# Designing a minibinder for serine acetyltransferase

The target is serine acetyltransferase from the Terrabacteria group.

Target sequence: MIGGIAYYWLKLLGVEIPLPVTIGEDFELAHGGFGVVIHPCTTIGKRVKVYPGVTLGRADIFRPITQSHFEGIVVEDDAILCPGAKILCKEGILRIGRGSVVGANAVLLESTGVNEIWAGIPAKCVGMRDGDN

Starting binder: SGGYSPEEREFLQAVKENPDEHQAMFEERIEQKENEFKAIAEQLRRQGDEENAEIVEAAGEFTSAMMKEAAAMIMEAAENL

Backbone model:
Amino acid sequence: MIGGIAYYWLKLLGVEIPLPVTIGEDFELAHGGFGVVIHPCTTIGKRVKVYPGVTLGRADIFRPITQSHFEGIVVEDDAILCPGAKILCKEGILRIGRGSVVGANAVLLESTGVNEIWAGIPAKCVGMRDGDN
Amino acid sequence: SGGYSPEEREFLQAVKENPDEHQAMFEERIEQKENEFKAIAEQLRRQGDEENAEIVEAAGEFTSAMMKEAAAMIMEAAENL
Repeated sequence: MIGGIAYYWLKLLGVEIPLPVTIGEDFELAHGGFGVVIHPCTTIGKRVKVYPGVTLGRADIFRPITQSHFEGIVVEDDAILCPGAKILCKEGILRIGRGSVVGANAVLLESTGVNEIWAGIPAKCVGMRDGDN
Repeated sequence: SGGYSPEEREFLQAVKENPDEHQAMFEERIEQKENEFKAIAEQLRRQGDEENAEIVEAAGEFTSAMMKEAAAMIMEAAENL
């Protein structure tokens, strides 16, 4: 019971937070993470940066229980979630690929590839990061 | 294992010292998040994208409910601190 409070505190305040599940090294909650909401079934890789207003959430409430399942959200290493982005998993696992950027106020409704830049509502891939090194 | 981290305890102590102020702050943040999702859904509907509008509404409902539950648990934990 006590551990659960830490999780809920993180969801509301966006302050620096020990998540109850796997978080990679050098995870950064930019500007204190104000307004960030993270679903508990989220795994965050190394060197991920999350900006204020980001939501990592679930979006499958109207499906029959036997046909609809949310398993989680995976944010791979080096991903950047820009201010206000909404990452919304409809079913299964939504994966933000290594090094990918979800642009400011984008609404991501599907998994990305590696080093991709996604923007818009709904978000679409609009380019690639310089992958170098 | 069973206790709060130093950061968690500091936060809960602050909530305990000023509960009404923190409750109002949580309610404001929940409302702001609700409005964000409503605005996105409205935009998608104006684009003719009813399917994604419904998905975003569902996500907003899940998010709001989760935030309300978290706020209630924080207030209870602080009170019992």

All structures and effects on binding here are computed rather than measured, and may be mistaken.

## The second and third helices

Round 1 puts proline in place of Gly2, arginine in place of Lys33 and tyrosine in place of Ile55. Predicted binding is stronger, and this design becomes the baseline. In helix 3, Tyr55 keeps isoleucine's contact with target Lys90 and also reaches target Ala59 and Ile61, plausibly because the ring is broader. In helix 2, Arg33 retains hydrogen bonds to target Thr55 and the Gly35 backbone but loses one to Gly53. Pro2, in a loop, makes no lasting contact. The binder also shifts, adding a hydrogen bond from its Asn52 to target Lys90, so no single mutation can take the credit.

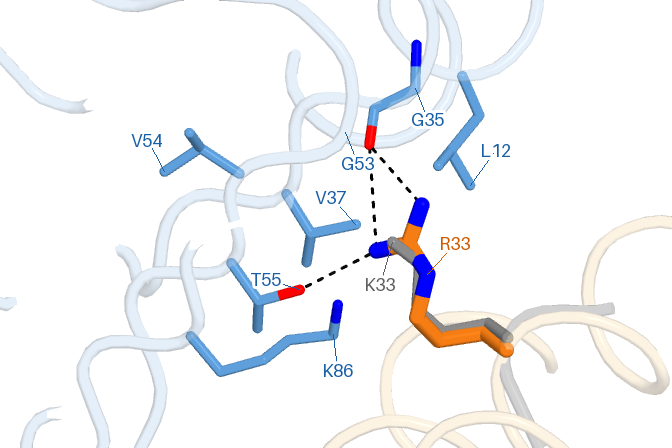
Arginine (orange) in place of Lys33 (gray), with target Gly35, Gly53 and Thr55 (blue). Only one of the repeated predictions is pictured each time, with dashes for its possible hydrogen bonds; some don't hold up in repeat predictions, and the text doesn't count them.

Round 2 tries tryptophan in place of Phe37, leucine in place of Gln43 and arginine in place of Tyr55. The design comes out far behind in the prediction, with no reliable bound arrangement. In the baseline, Phe37 rests against target Thr55, Lys86 and Leu88, and Gln43 against target Ile121. Tryptophan may be too bulky, and Arg55 would bring positive charge near target Lys90.

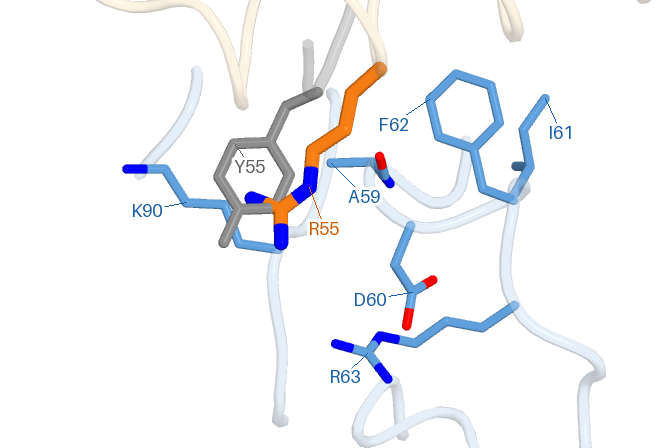
Arginine in place of Tyr55, with target Ala59, Ile61 and Lys90.

Round 3 has methionine in place of Arg33, aspartate in place of Ala70 and valine in place of Ala71. Predicted binding is essentially unchanged, so the baseline stays. Met33 gives up the hydrogen bonds but also removes a positive charge beside target Lys86, effects that may offset each other. Asp70 trades contact with target Trp9 for a position near the like-charged Glu16. Residue 71 stays off the interface.

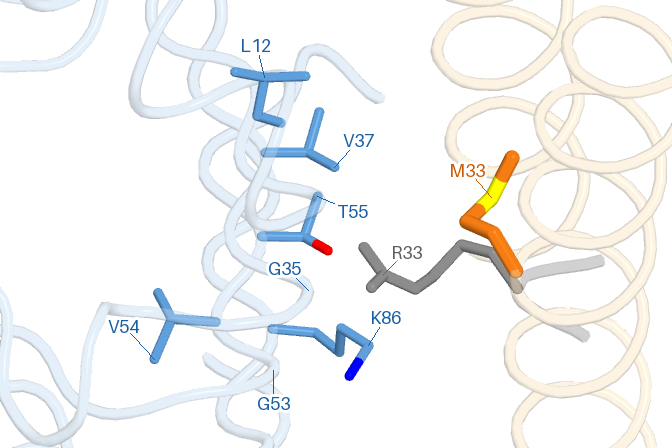
Methionine in place of Arg33, with target Gly35, Thr55 and Lys86.

Round 4, with glutamine in place of Ala59 and leucine in place of Met67, is predicted to diminish binding sharply. No dependable complex emerges. The binder's Ala59 normally sits against target Ala59 and Leu88, where a longer side chain may not fit. Met67 only grazes target Trp9.

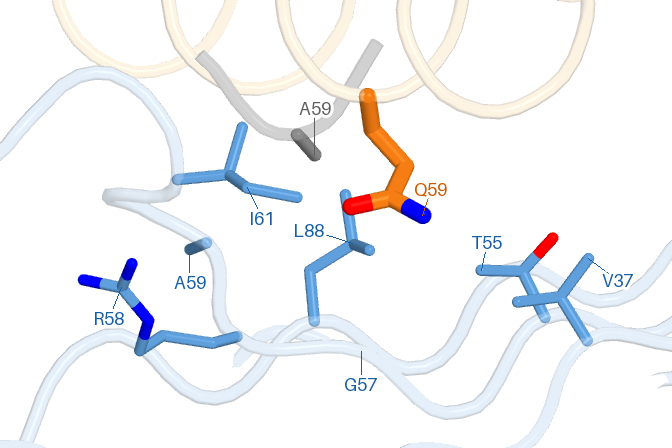
Glutamine in place of binder Ala59, with target Ala59 and Leu88.

Round 5 introduces tyrosine in place of Met25, tryptophan in place of Met67 and tyrosine in place of Glu69. Predicted binding is much weaker. Yet every new ring finds the target: Tyr25 meets Ile2 and Ile5, Trp67 meets Trp9 and Val37, and Tyr69 meets Ile17. As the binder shifts, its Tyr55 leaves target Ile61 and its Phe62 leaves target Ala59 and Asp60. The new contacts may come at the expense of more valuable ones.

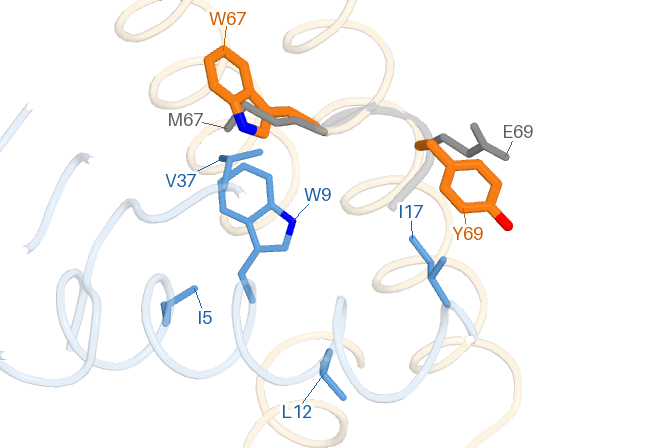
Tryptophan in place of Met67 and tyrosine in place of Glu69, with target Trp9, Ile17 and Val37.

Round 6 places glutamine in place of Glu36 and tryptophan in place of Thr63. The prediction puts this design far behind, unable to position it with confidence. Neutral glutamine cannot replace Glu36's salt bridge to target Lys86. Thr63 lightly touches target Val37 and Thr55, and tryptophan may overfill that space.

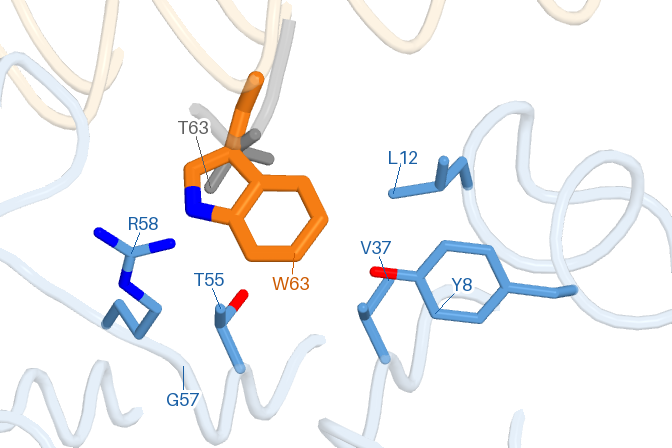
Tryptophan in place of Thr63, with target Val37 and Thr55.

Round 7 combines isoleucine in place of Phe37, glutamate in place of Gln43 and tyrosine in place of Phe62. It comes out level in the prediction and is not kept. Ile37 loses the ring's contacts, and Glu43 only brushes target Ile121. Tyr62, however, still lies against target Arg58, Ala59 and Asp60 and adds a hydrogen bond to the Asp60 backbone, perhaps compensating.

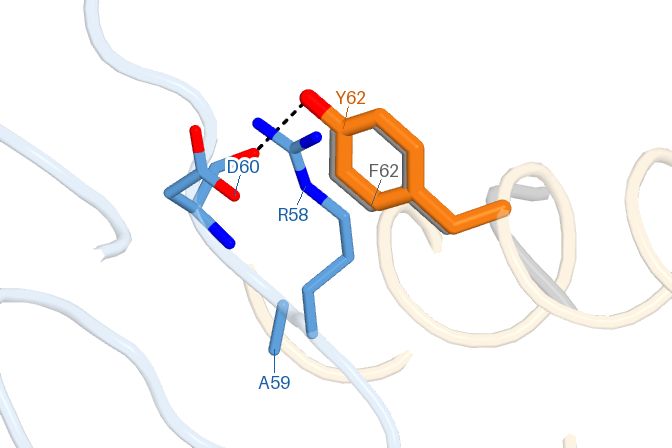
Tyrosine in place of binder Phe62, with target Arg58, Ala59 and Asp60.

## The face toward target Lys86, Leu88 and Lys90

In round 8, phenylalanine in place of Asn52 and isoleucine in place of Val56 make predicted binding far weaker, and the binder's placement becomes uncertain. Asn52 touches target Leu109 and hydrogen-bonds to Lys90, a bond phenylalanine's ring cannot make. Val56 skims target Leu88, Val107 and Leu109, where extra bulk might crowd the fit.

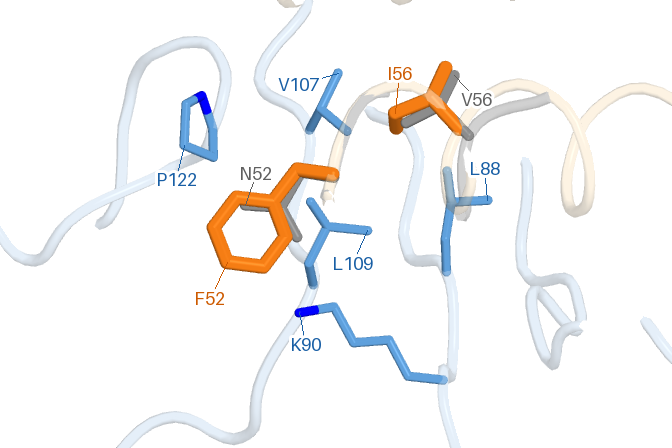
Phenylalanine in place of Asn52 and isoleucine in place of Val56, overlaid on the baseline complex with target Leu88, Lys90 and Leu109.

Round 9 uses isoleucine in place of Tyr55, glutamate in place of Phe62 and serine in place of Ala70. Predicted binding holds about steady, and the baseline stands. Ile55 touches only target Lys90, and Glu62 only target Arg58. The binder shifts, and Ser70 hydrogen-bonds to target Lys11 and Glu16, possibly offsetting those losses. Neither ring appears indispensable.

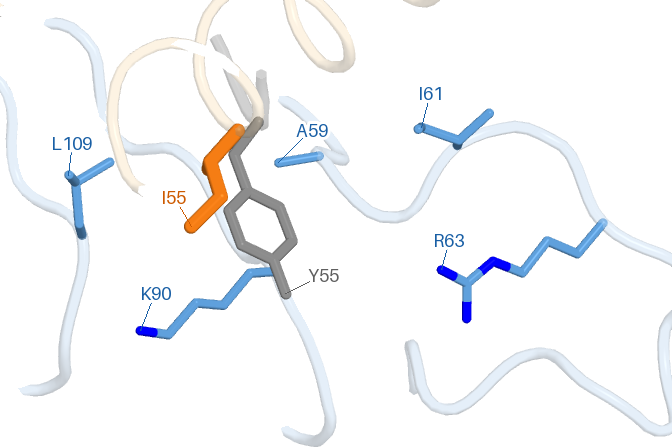
Isoleucine in place of Tyr55, with target Ala59, Ile61 and Lys90.

Round 10 brings asparagine in place of Glu36, arginine in place of Tyr55 and tyrosine in place of Met67. Together they are predicted to diminish binding greatly, leaving no trustworthy complex. Again the charge pairing with target Lys86 is removed and a positive side chain is introduced near target Lys90, though neither effect is isolated.

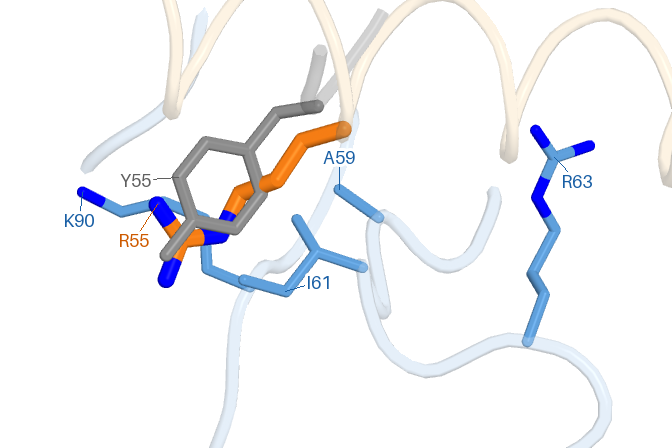
Arginine in place of Tyr55, with target Ile61, Arg63 and Lys90.

With lysine in place of Arg33 and leucine in place of Ala59, round 11 comes out far behind in the prediction. Its binding geometry is unresolved. Lysine made hydrogen bonds here in the starting design, so suspicion falls on leucine crowding target Ala59 and Leu88.

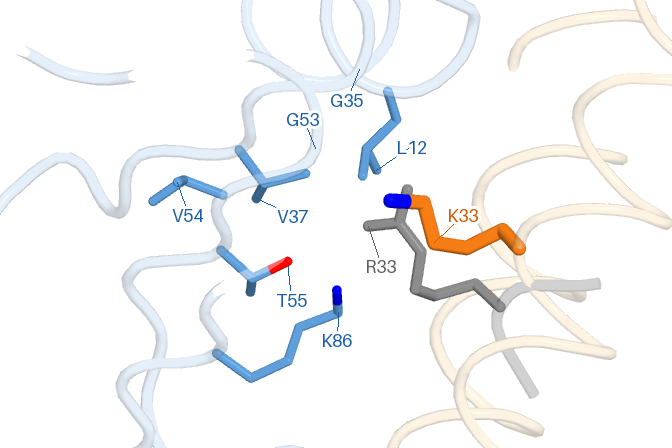
Lysine in place of Arg33, with target Gly35, Gly53 and Thr55.

Round 12 tests isoleucine in place of Glu8, serine in place of Tyr55 and valine in place of Ala59. Predicted binding is much weaker, again without a credible bound structure. Glu8, in helix 1, only skirts target Tyr7 and Leu10. Serine offers little of tyrosine's surface, and even valine may be too large at binder position 59.

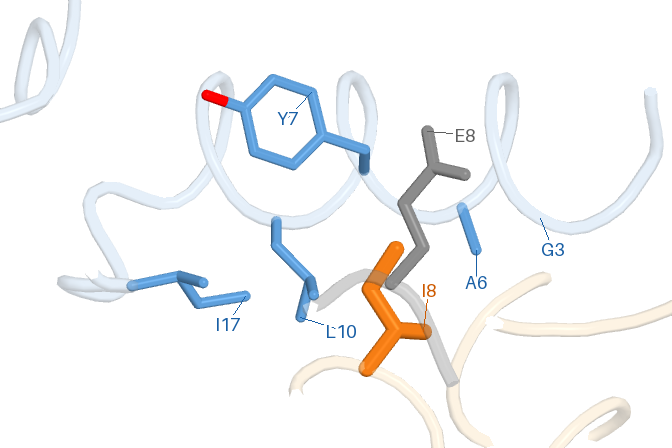
Isoleucine in place of Glu8, with target Tyr7 and Leu10.

Round 13 carries asparagine in place of Arg33, histidine in place of Gln47 and isoleucine in place of Ala58. The set is predicted to diminish binding severely. Ile58 gains contact with target Ala59 and Ile61, but Asn33 loses arginine's hydrogen bonds and His47 loses glutamine's bond to the target Ile121 backbone. Binder Gln43, Leu44 and Asn52 also lose contacts, suggesting that this end of the interface loosens.

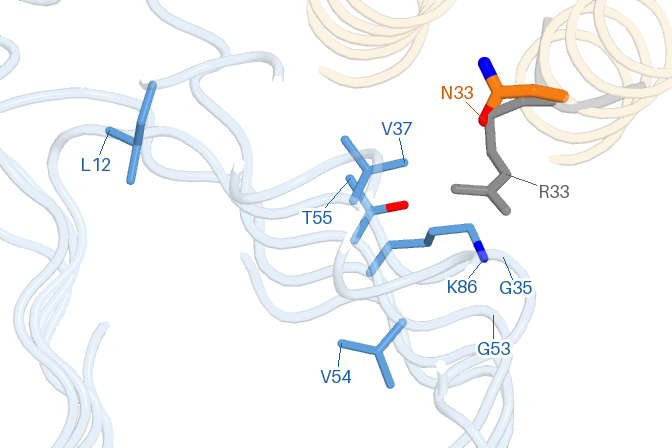
Asparagine in place of Arg33, with target Gly35, Thr55 and Lys86.

Round 14 sets isoleucine in place of Arg33, tyrosine in place of Phe37 and glycine in place of Ala70. Predicted binding is weaker. The binder shifts, Ile33 and Gly70 make no stable contact, and Tyr37 keeps target Lys86 and Leu88 but loses Thr55. Losing the hydrogen bonds at position 33 was tolerated in round 3, so the combined losses may be what matters.

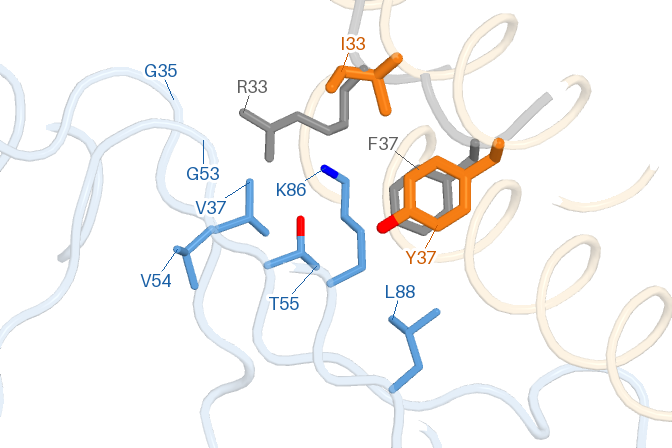
Tyrosine in place of Phe37 and isoleucine in place of Arg33, with target Thr55, Lys86 and Leu88.

Round 15, with glutamate in place of Tyr55 and lysine in place of Ala71, falls far behind in the prediction and has no well-defined complex. Ala71 makes no lasting contact, which points toward position 55. Although glutamate could pair with target Lys90, this site seems to prefer a substantial nonpolar surface.

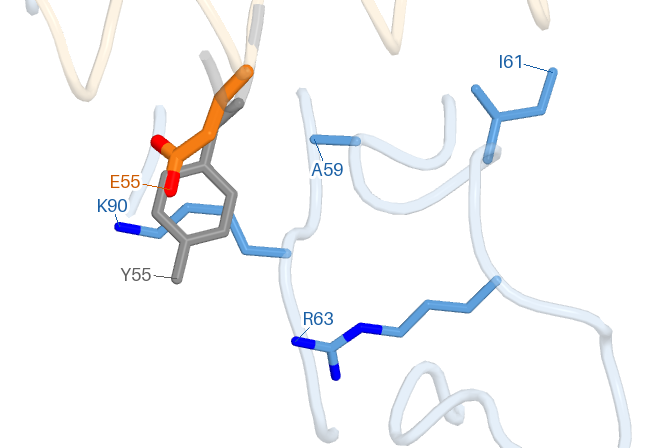
Glutamate in place of Tyr55, with target Ala59, Ile61 and Lys90.

## The face toward the target's N-terminal region

Round 16 puts methionine in place of Glu7, isoleucine in place of Phe11 and arginine in place of Met66. Predicted binding is about the same, and the baseline remains. The binder shifts: Met7 brushes target Ile5, Ile11 keeps target Leu10 but loses Leu13, and Arg66 exchanges target Trp9 and His39 for Pro40. This edge appears adaptable.

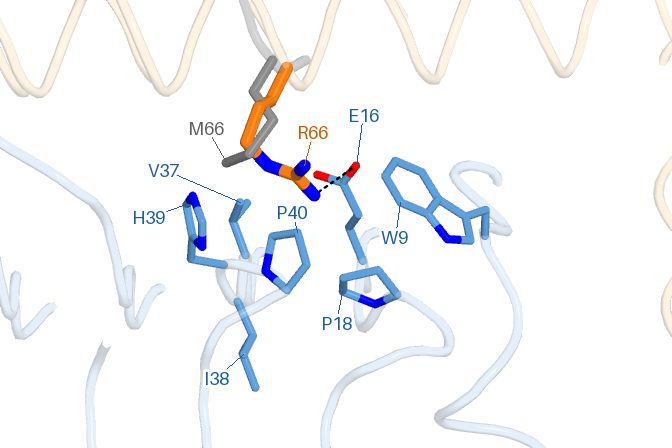
Arginine in place of Met66, with target Trp9, His39 and Pro40.

Round 17 has glutamine in place of Glu8 and methionine in place of Arg29. The pair is predicted to boost binding and is kept. Both mutations remove a charge, and the binder shifts. Gln8 lightly touches target Leu12 instead of Tyr7 and Leu10, while residue 29, in helix 2, leaves target Phe34 and grazes Gly3. These faint contacts do not explain the gain.

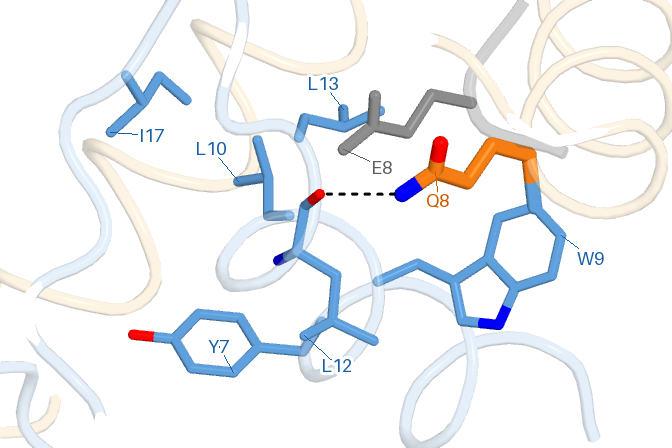
Glutamine in place of Glu8, with target Tyr7, Leu10 and Leu12.

## What the target wants from a binder

The best design carries the mutations of rounds 1 and 17, and its predicted binding is far stronger than the starting binder's.

Final binder: SPGYSPEQREFLQAVKENPDEHQAMFEEMIEQRENEFKAIAEQLRRQGDEENAEYVEAAGEFTSAMMKEAAAMIMEAAENL

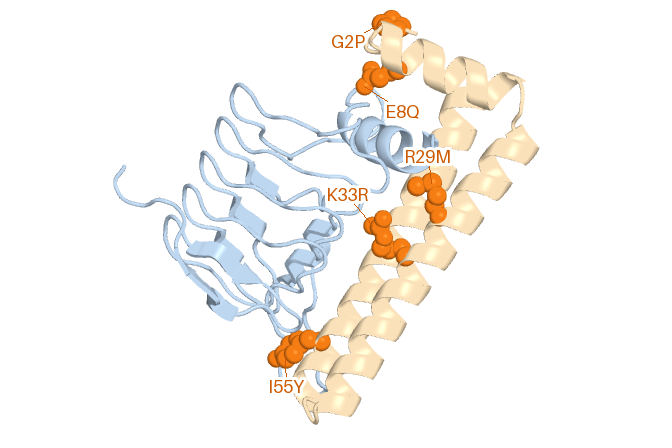
The final complex, with the target pale blue, the binder pale orange and side chains that differ from the start as orange spheres.

Helices 2 and 3 carry the modelled interface, though mutations always came in groups, so individual preferences are inferences. On helix 2, the predictions favor an acidic residue at 36 for target Lys86, phenylalanine at 37 against target Leu88, and glutamine at 47 for the target Ile121 backbone. Binder Ile40 and Leu44 add nonpolar contact with target Val107, Ile121 and Pro122. Arginine at 33 supplies hydrogen bonds but appears replaceable.

On helix 3, they favor a hydrogen-bonding residue at 52 for target Lys90, tyrosine or isoleucine at 55, and alanine at 59. Position 62, facing target Arg58, is more permissive, while methionine at 67 fares better than any replacement tried.

The predictions argue against enlarging residue 59, neutralizing residue 36, putting charged or small polar side chains at 55, and adding large rings at 52, 63 or 67.